User: The target is a DUF3658 domain-containing protein from Bradyrhizobium.

Target sequence: MNREQAEEILDHLILAARELDEAKAAAAILEDRDADVASLNAVVIRLSSELLDTIFERFPDLVPFSEFPEISSSLRWDQVQLPPTVSEAQVDEIVSSVIVRQWRKMARIVGDAVKRGGALDLKIPDEVFAARIQLLVDVGRCECQGDLRKWRHSEVRLKN

Starting minibinder: NKKRKKRFLRAARLMVNRNWDKILERAKEKGIDEEEVEAELEAIIDMIEEALEEVEEAEDEVDEEEIAAEIDEIQQGILVLIVLGLLVQ

Here is the predicted structure of the unmutated complex.
Amino acid sequence: MNREQAEEILDHLILAARELDEAKAAAAILEDRDADVASLNAVVIRLSSELLDTIFERFPDLVPFSEFPEISSSLRWDQVQLPPTVSEAQVDEIVSSVIVRQWRKMARIVGDAVKRGGALDLKIPDEVFAARIQLLVDVGRCECQGDLRKWRHSEVRLKN
Amino acid sequence: NKKRKKRFLRAARLMVNRNWDKILERAKEKGIDEEEVEAELEAIIDMIEEALEEVEEAEDEVDEEEIAAEIDEIQQGILVLIVLGLLVQ
Repeated sequence: MNREQAEEILDHLILAARELDEAKAAAAILEDRDADVASLNAVVIRLSSELLDTIFERFPDLVPFSEFPEISSSLRWDQVQLPPTVSEAQVDEIVSSVIVRQWRKMARIVGDAVKRGGALDLKIPDEVFAARIQLLVDVGRCECQGDLRKWRHSEVRLKN
Repeated sequence: NKKRKKRFLRAARLMVNRNWDKILERAKEKGIDEEEVEAELEAIIDMIEEALEEVEEAEDEVDEEEIAAEIDEIQQGILVLIVLGLLVQ
């Protein structure tokens, strides 16, 4: 099986898996026949997991989210160009609202900042928040542990 | 391309739906508000379904930049779940 054949099969398996999941959900309303629901669930697990696992073992880059964006950034604040609708003060306000005195993972802080910016209808990229947090550490407003460019391996807190 | 975007959206929908209960269970274990997490999951699914509708209704022409922006927003929502330890690959 080559890659193009695997992609074609995978497209069908994803759709089939959804249909089976929906059948399982529909069957769950039949509360008086647990054996029938268990049998359908066993089929769903076997067909979906074993067939998908075969493709994913041969072509790991076809795994969902295998192309997930890098959870790191080397962007610095002096390289940031904000849209006209976003001010530096707005970025500071969001970042300040998600950093606390306890150590928190950089990745969590950045994720919370993105969520809060989205709630304010501000489409500020995660890299921009990360660059601002780096600046706050550089100027002594925050402390860090680890390399801030590696969001899963660094922590930030407010400085006393 | 259009086919690859459809695959991503359909795979994302499948993964979110299959992990829904586990995500809420992990939220409970971590002391994270389950109702807030469930609202986020609903928002992610709504975005996926809307993007799929746009891609599937556009026969030969789809606004590639608009769909890419919607996919980026979906990815950011999923990234937050991963960072909070609620979704594991």

All structures and effects on binding here are computed predictions, not measurements.

How does R18→H in the binder compare with the parent sequence?

Reply: It probably underperforms by a wide margin. The binder's R18 forms a salt bridge with target D21 and a hydrogen bond to S48. Histidine, shorter and mostly neutral, likely cannot replace these, and the candidate has no reliable placement.

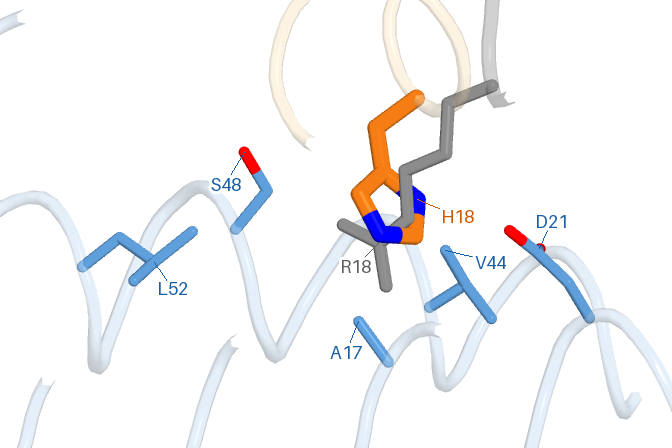
R18→H near target D21 and S48, with the old side chain gray, the new one orange and target residues blue. Throughout, dashed lines are the polar contacts of just the one model drawn; a bond that most other predictions lack is treated as absent in the text.

User: Does R7→N improve binding?

Reply: No, a large regression is predicted. Binder R7 lies against target E7 and pairs with D11. No dependable complex emerges with asparagine, plausibly because it lacks the charge and reach for this acidic patch.

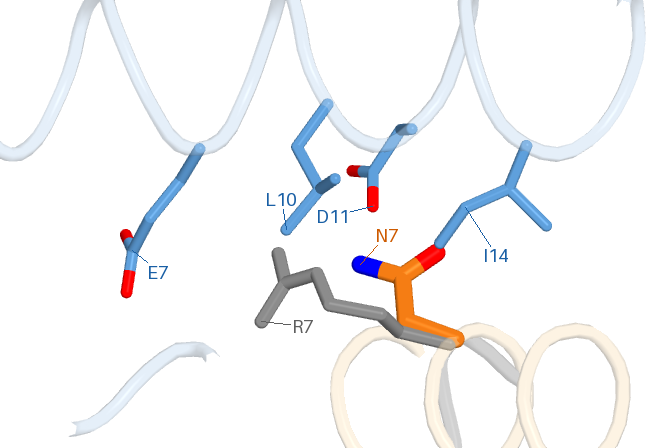
R7→N, overlaid on the parent pose, near target E7 and D11.

User: Give me a call on R18→E: keep, cut, or indifferent?

Reply: Cut; predicted binding worsens sharply. The binder's position is uncertain, but an acid facing target D21 would turn attraction into repulsion.

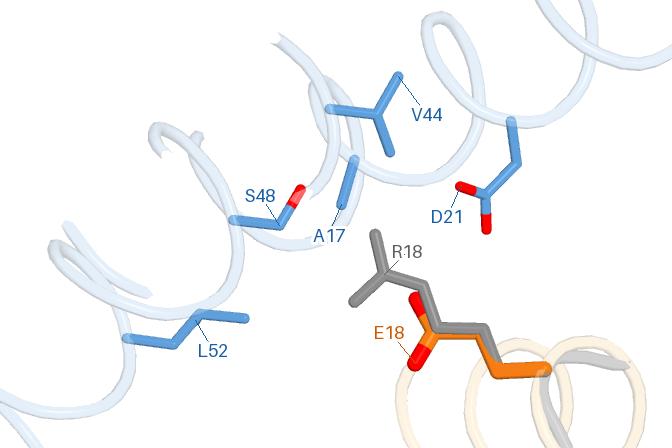
R18→E, overlaid on the parent pose, near target D21 and S48.

User: Do K3→T and R18→K together hurt or help?

Reply: They are expected to hurt badly, leaving no trustworthy pose. Threonine cannot make binder K3's salt bridges to target E8 and D11. Lysine keeps the charge at 18 but lacks arginine's broad hydrogen-bonding head. Either substitution could be responsible.

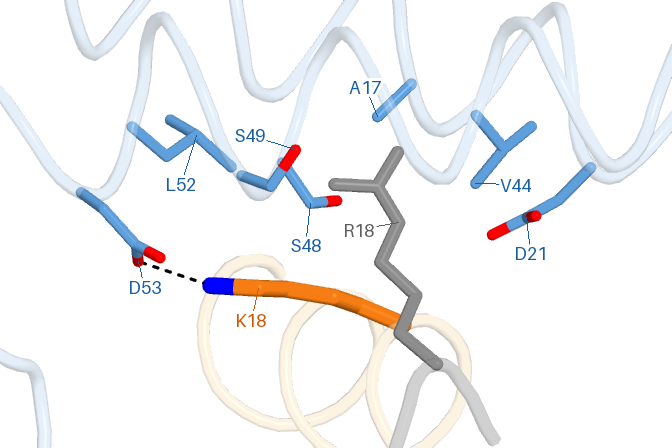
R18→K near target D21, S48 and D53.

User: Would R18→T bind any differently from the parent sequence?

Reply: Yes, far more weakly in the prediction, with no settled pose. Threonine can hydrogen-bond, but is uncharged and probably too short to span target D21 and S48.

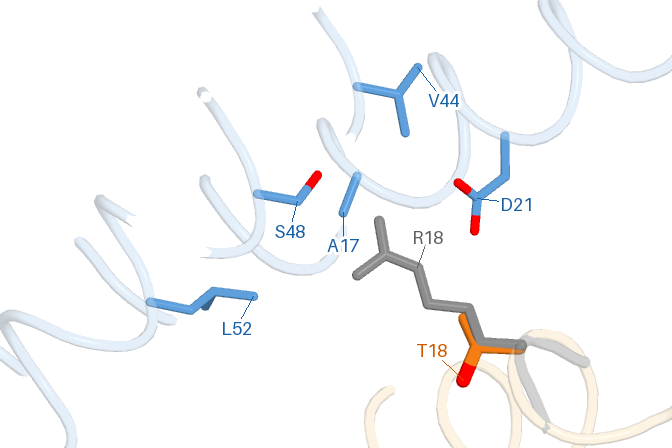
R18→T, overlaid on the parent pose, near target D21 and S48.

User: What would you anticipate from A12→L with E40→L?

Reply: A predicted decline. Binder A12 touches target F65, and binder E40 rests against K115. Leucine might fit poorly at the first site or remove a useful charge at the second, but the pose is too uncertain to tell.

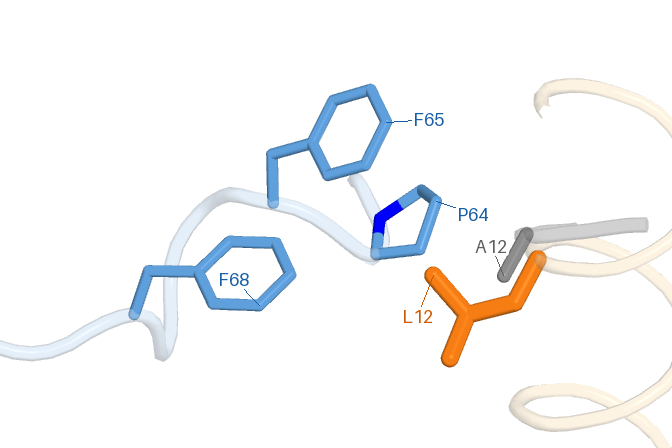
A12→L near target P64, F65 and F68.

User: How does E40→F compare with the parent sequence?

Reply: It probably does much worse, and no clear pose emerges. An acid beside target K115 seems to suit this site better than a hydrophobic ring.

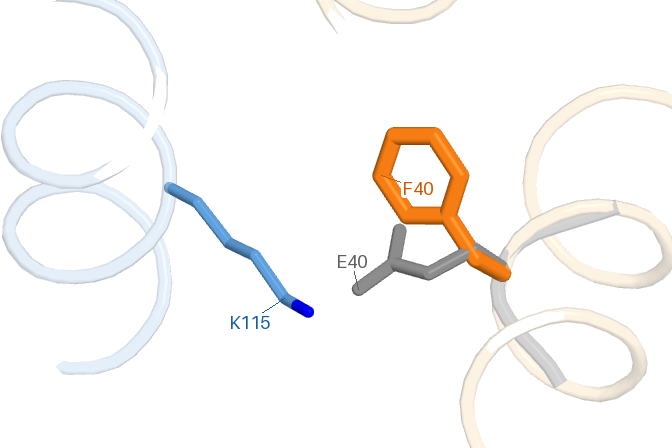
E40→F, overlaid on the parent pose, near target K115.

User: Is R10→P with R13→K an improvement?

Reply: No, the prediction is a major regression without a reliable complex. Binder R10 contacts target L15, and binder R13 lies against target R18 despite their like charges. Proline could disrupt the binder's first helix, though its effect is not isolated.

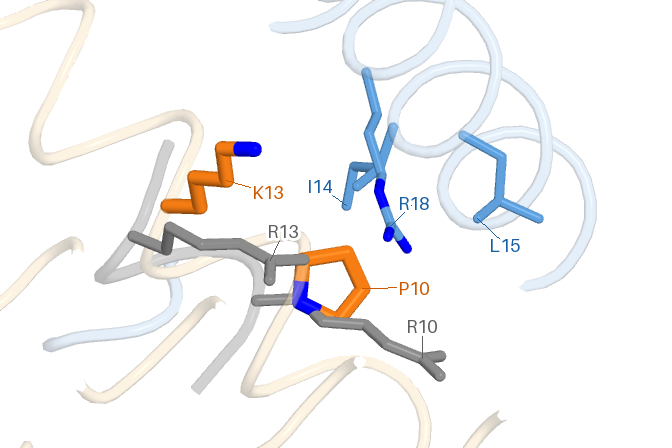
R10→P and R13→K near target I14, L15 and R18.

User: Keep or cut V80→H?

Reply: Cut; modelled binding drops steeply, and the placement becomes uncertain. Binder V80 sits against target G111, where a larger, polar ring may not fit.

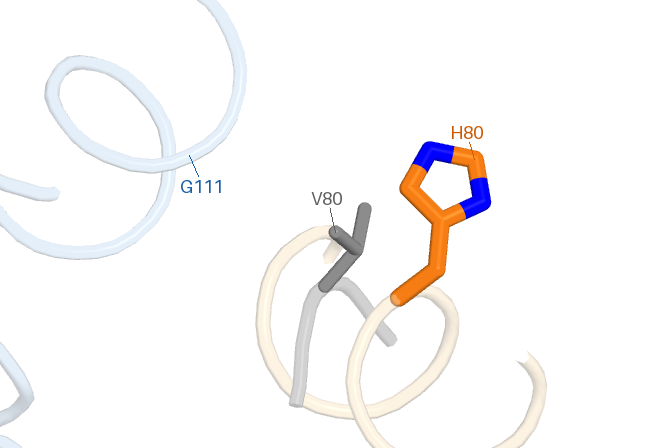
V80→H near target G111.

User: Does L79→R hurt or help?

Reply: It is predicted to help. Binder L79 touches target F68 and I71, whereas arginine reaches D126 and forms a salt bridge, a likely source of the gain. The pose also shifts: binder M15 meets target P64, and binder I78 leaves F68. This candidate becomes the parent sequence.

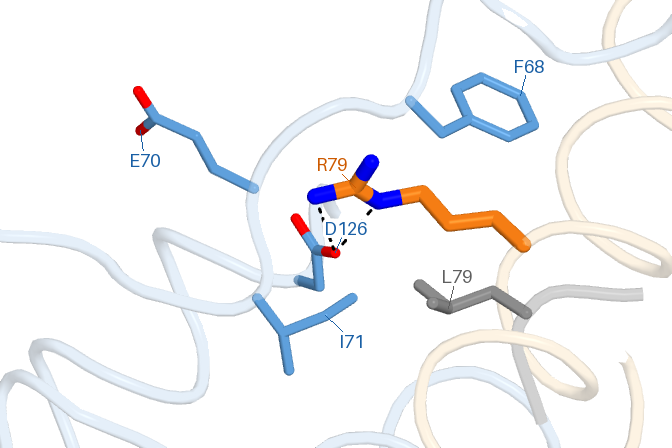
L79→R near target F68, I71 and D126.

User: Would F8→W with L84→R change binding?

Reply: Yes, it is expected to be much stronger. Binder W8 keeps the contact with target F65 and adds a hydrogen bond to E67, which phenylalanine cannot donate. Binder R84 stays against target G111 and adds a salt bridge to D112. Binder E40 also pairs with target K115. Both substitutions carry forward, their shares of the gain unknown.

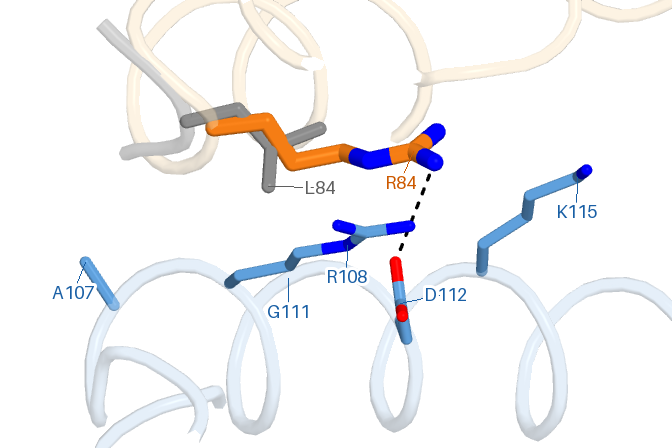
L84→R near target G111, D112 and K115.

User: What would you expect from R13→W with N17→K?

Reply: A steep decline in predicted binding. Binder W13 spreads over target A17, R18 and D21, ending R13's like-charge encounter, while binder K17 pairs with D21, where asparagine had no steady contact. But the pose shifts, and binder R7 loses its packing against target E7, L10 and D11. That loss may outweigh the new contacts.

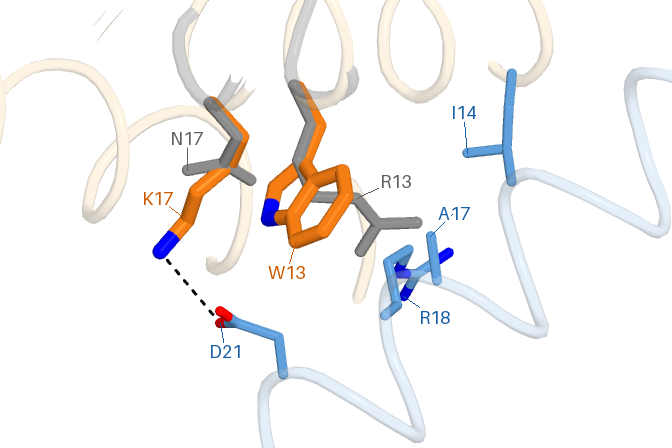
R13→W and N17→K near target A17, R18 and D21, with the old binder laid onto the new pose.

User: How does I82→V with V83→M compare with the parent sequence?

Reply: It probably outperforms it. Binder V83 touches target G111 and W151; the longer, flexible methionine also reaches I71, A107 and V110, with a backbone hydrogen bond to R108. Binder V82 stays on target F68 but lacks I82's backbone hydrogen bond to R152, and binder W8 loses its bond to E67. Fuller hydrophobic packing at 83 may explain the gain, though it is not isolated. Both substitutions join the parent sequence.

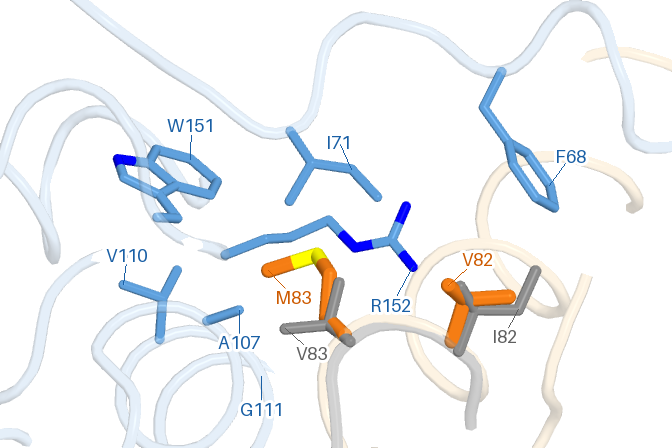
V83→M and I82→V near target F68, I71, A107, V110 and W151.

User: Does M15→F with V80→T improve binding?

Reply: No; predicted binding is about level. Binder position 15 still touches target F65, and threonine, shaped like valine, keeps position 80 against target K115. The parent sequence stays.

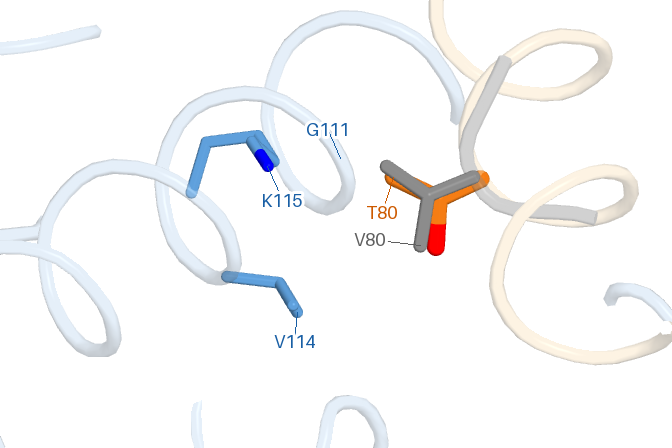
V80→T near target G111, V114 and K115.

User: Your call on R18→E with Q76→R?

Reply: Cut; computed binding is far worse. Binder E18 puts a negative charge beside target D21, replacing the salt bridge and losing the bond to S48. Neither residue at binder position 76 makes steady contact. Since R18→E alone also did poorly earlier, it is the likely cause.

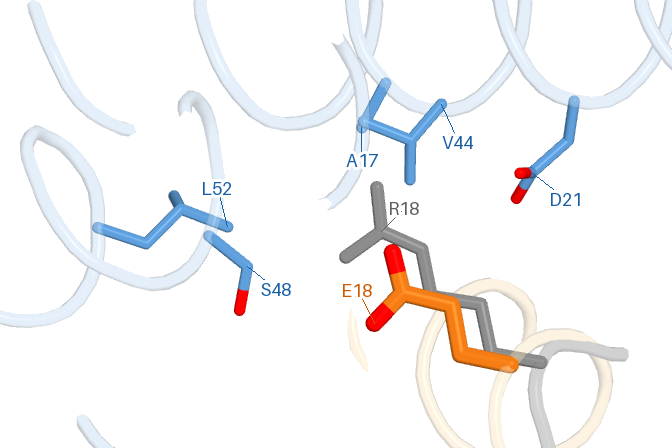
R18→E near target D21 and S48.

User: Do R10→Y and V80→E hurt or help?

Reply: They are predicted to hurt greatly. In the parent sequence, binder R10 touches target L15 and binder V80 touches K115. Glutamate might seem a good partner for that lysine, but no credible pose emerges, and the contacts do not explain why.

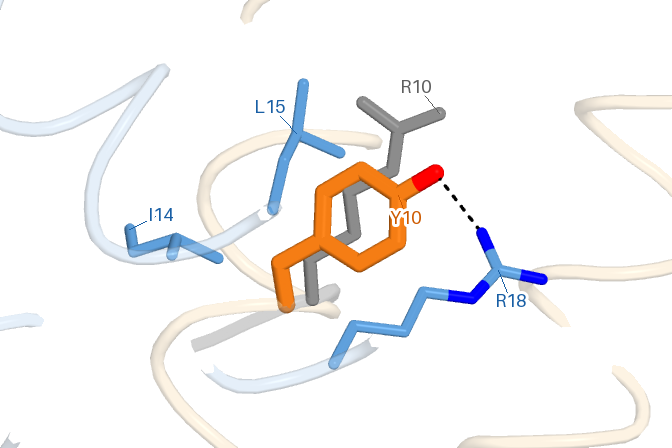
R10→Y near target I14, L15 and R18.

User: Would R4→Y with A12→N bind any differently?

Reply: No, the prediction is essentially unchanged. Binder Y4 removes the like-charge encounter with target R3 but makes no steady contact. Binder N12 trades alanine's contact with target F65 for a hydrogen bond to the P64 backbone. Neither substitution is kept.

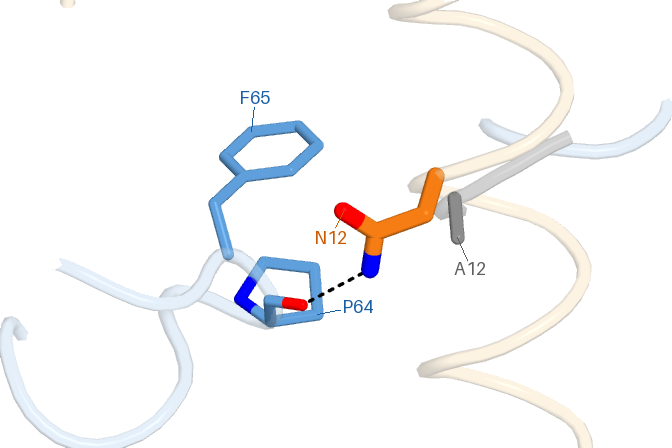
A12→N near target P64 and F65.

User: Which design is best overall, and what does this target want?

Reply: The best carries F8→W, L79→R, I82→V, V83→M and L84→R. It is predicted to bind far better than the start, with a confidently modelled interface.

Final sequence: NKKRKKRWLRAARLMVNRNWDKILERAKEKGIDEEEVEAELEAIIDMIEEALEEVEEAEDEVDEEEIAAEIDEIQQGIRVLVMRGLLVQ

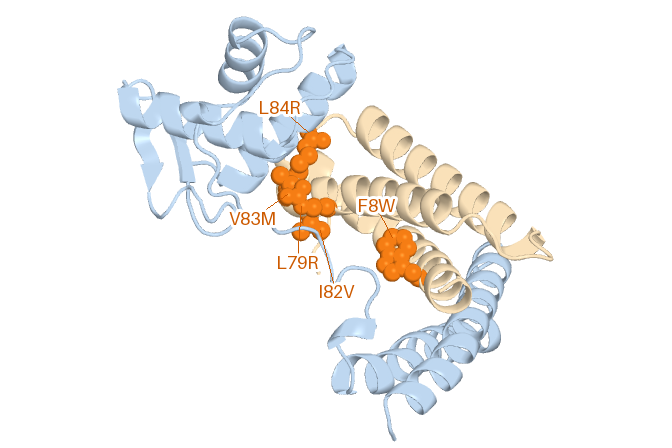
The final complex, with the target pale blue, the binder pale orange and side chains that differ from the start as orange spheres.

The predictions favor arginines facing the target's acids: binder R7 at E7 and D11, R18 at D21 and S48, R79 at D126, and R84 at D112. The evidence is firmest for R7, R18 and R79, each changed on its own. Binder E40 supplies the opposite charge for target K115.

They also favor hydrophobic cover, with binder M15, I78 and V82 around target F65 and F68, and a long, flexible residue at 83 reaching I71, A107, V110 and W151. Binder position 80 appears to suit a compact, branched side chain. W8 arrives as part of a favorable pair but has no steady contact in the final model.

The predictions argue against replacing binder R7 or R18, especially with an acid at 18, against hydrophobic residues at 40 or histidine at 80, and probably against proline in the first helix. New contacts appear to be a poor trade when the binder shifts and loosens R7's hold on the target.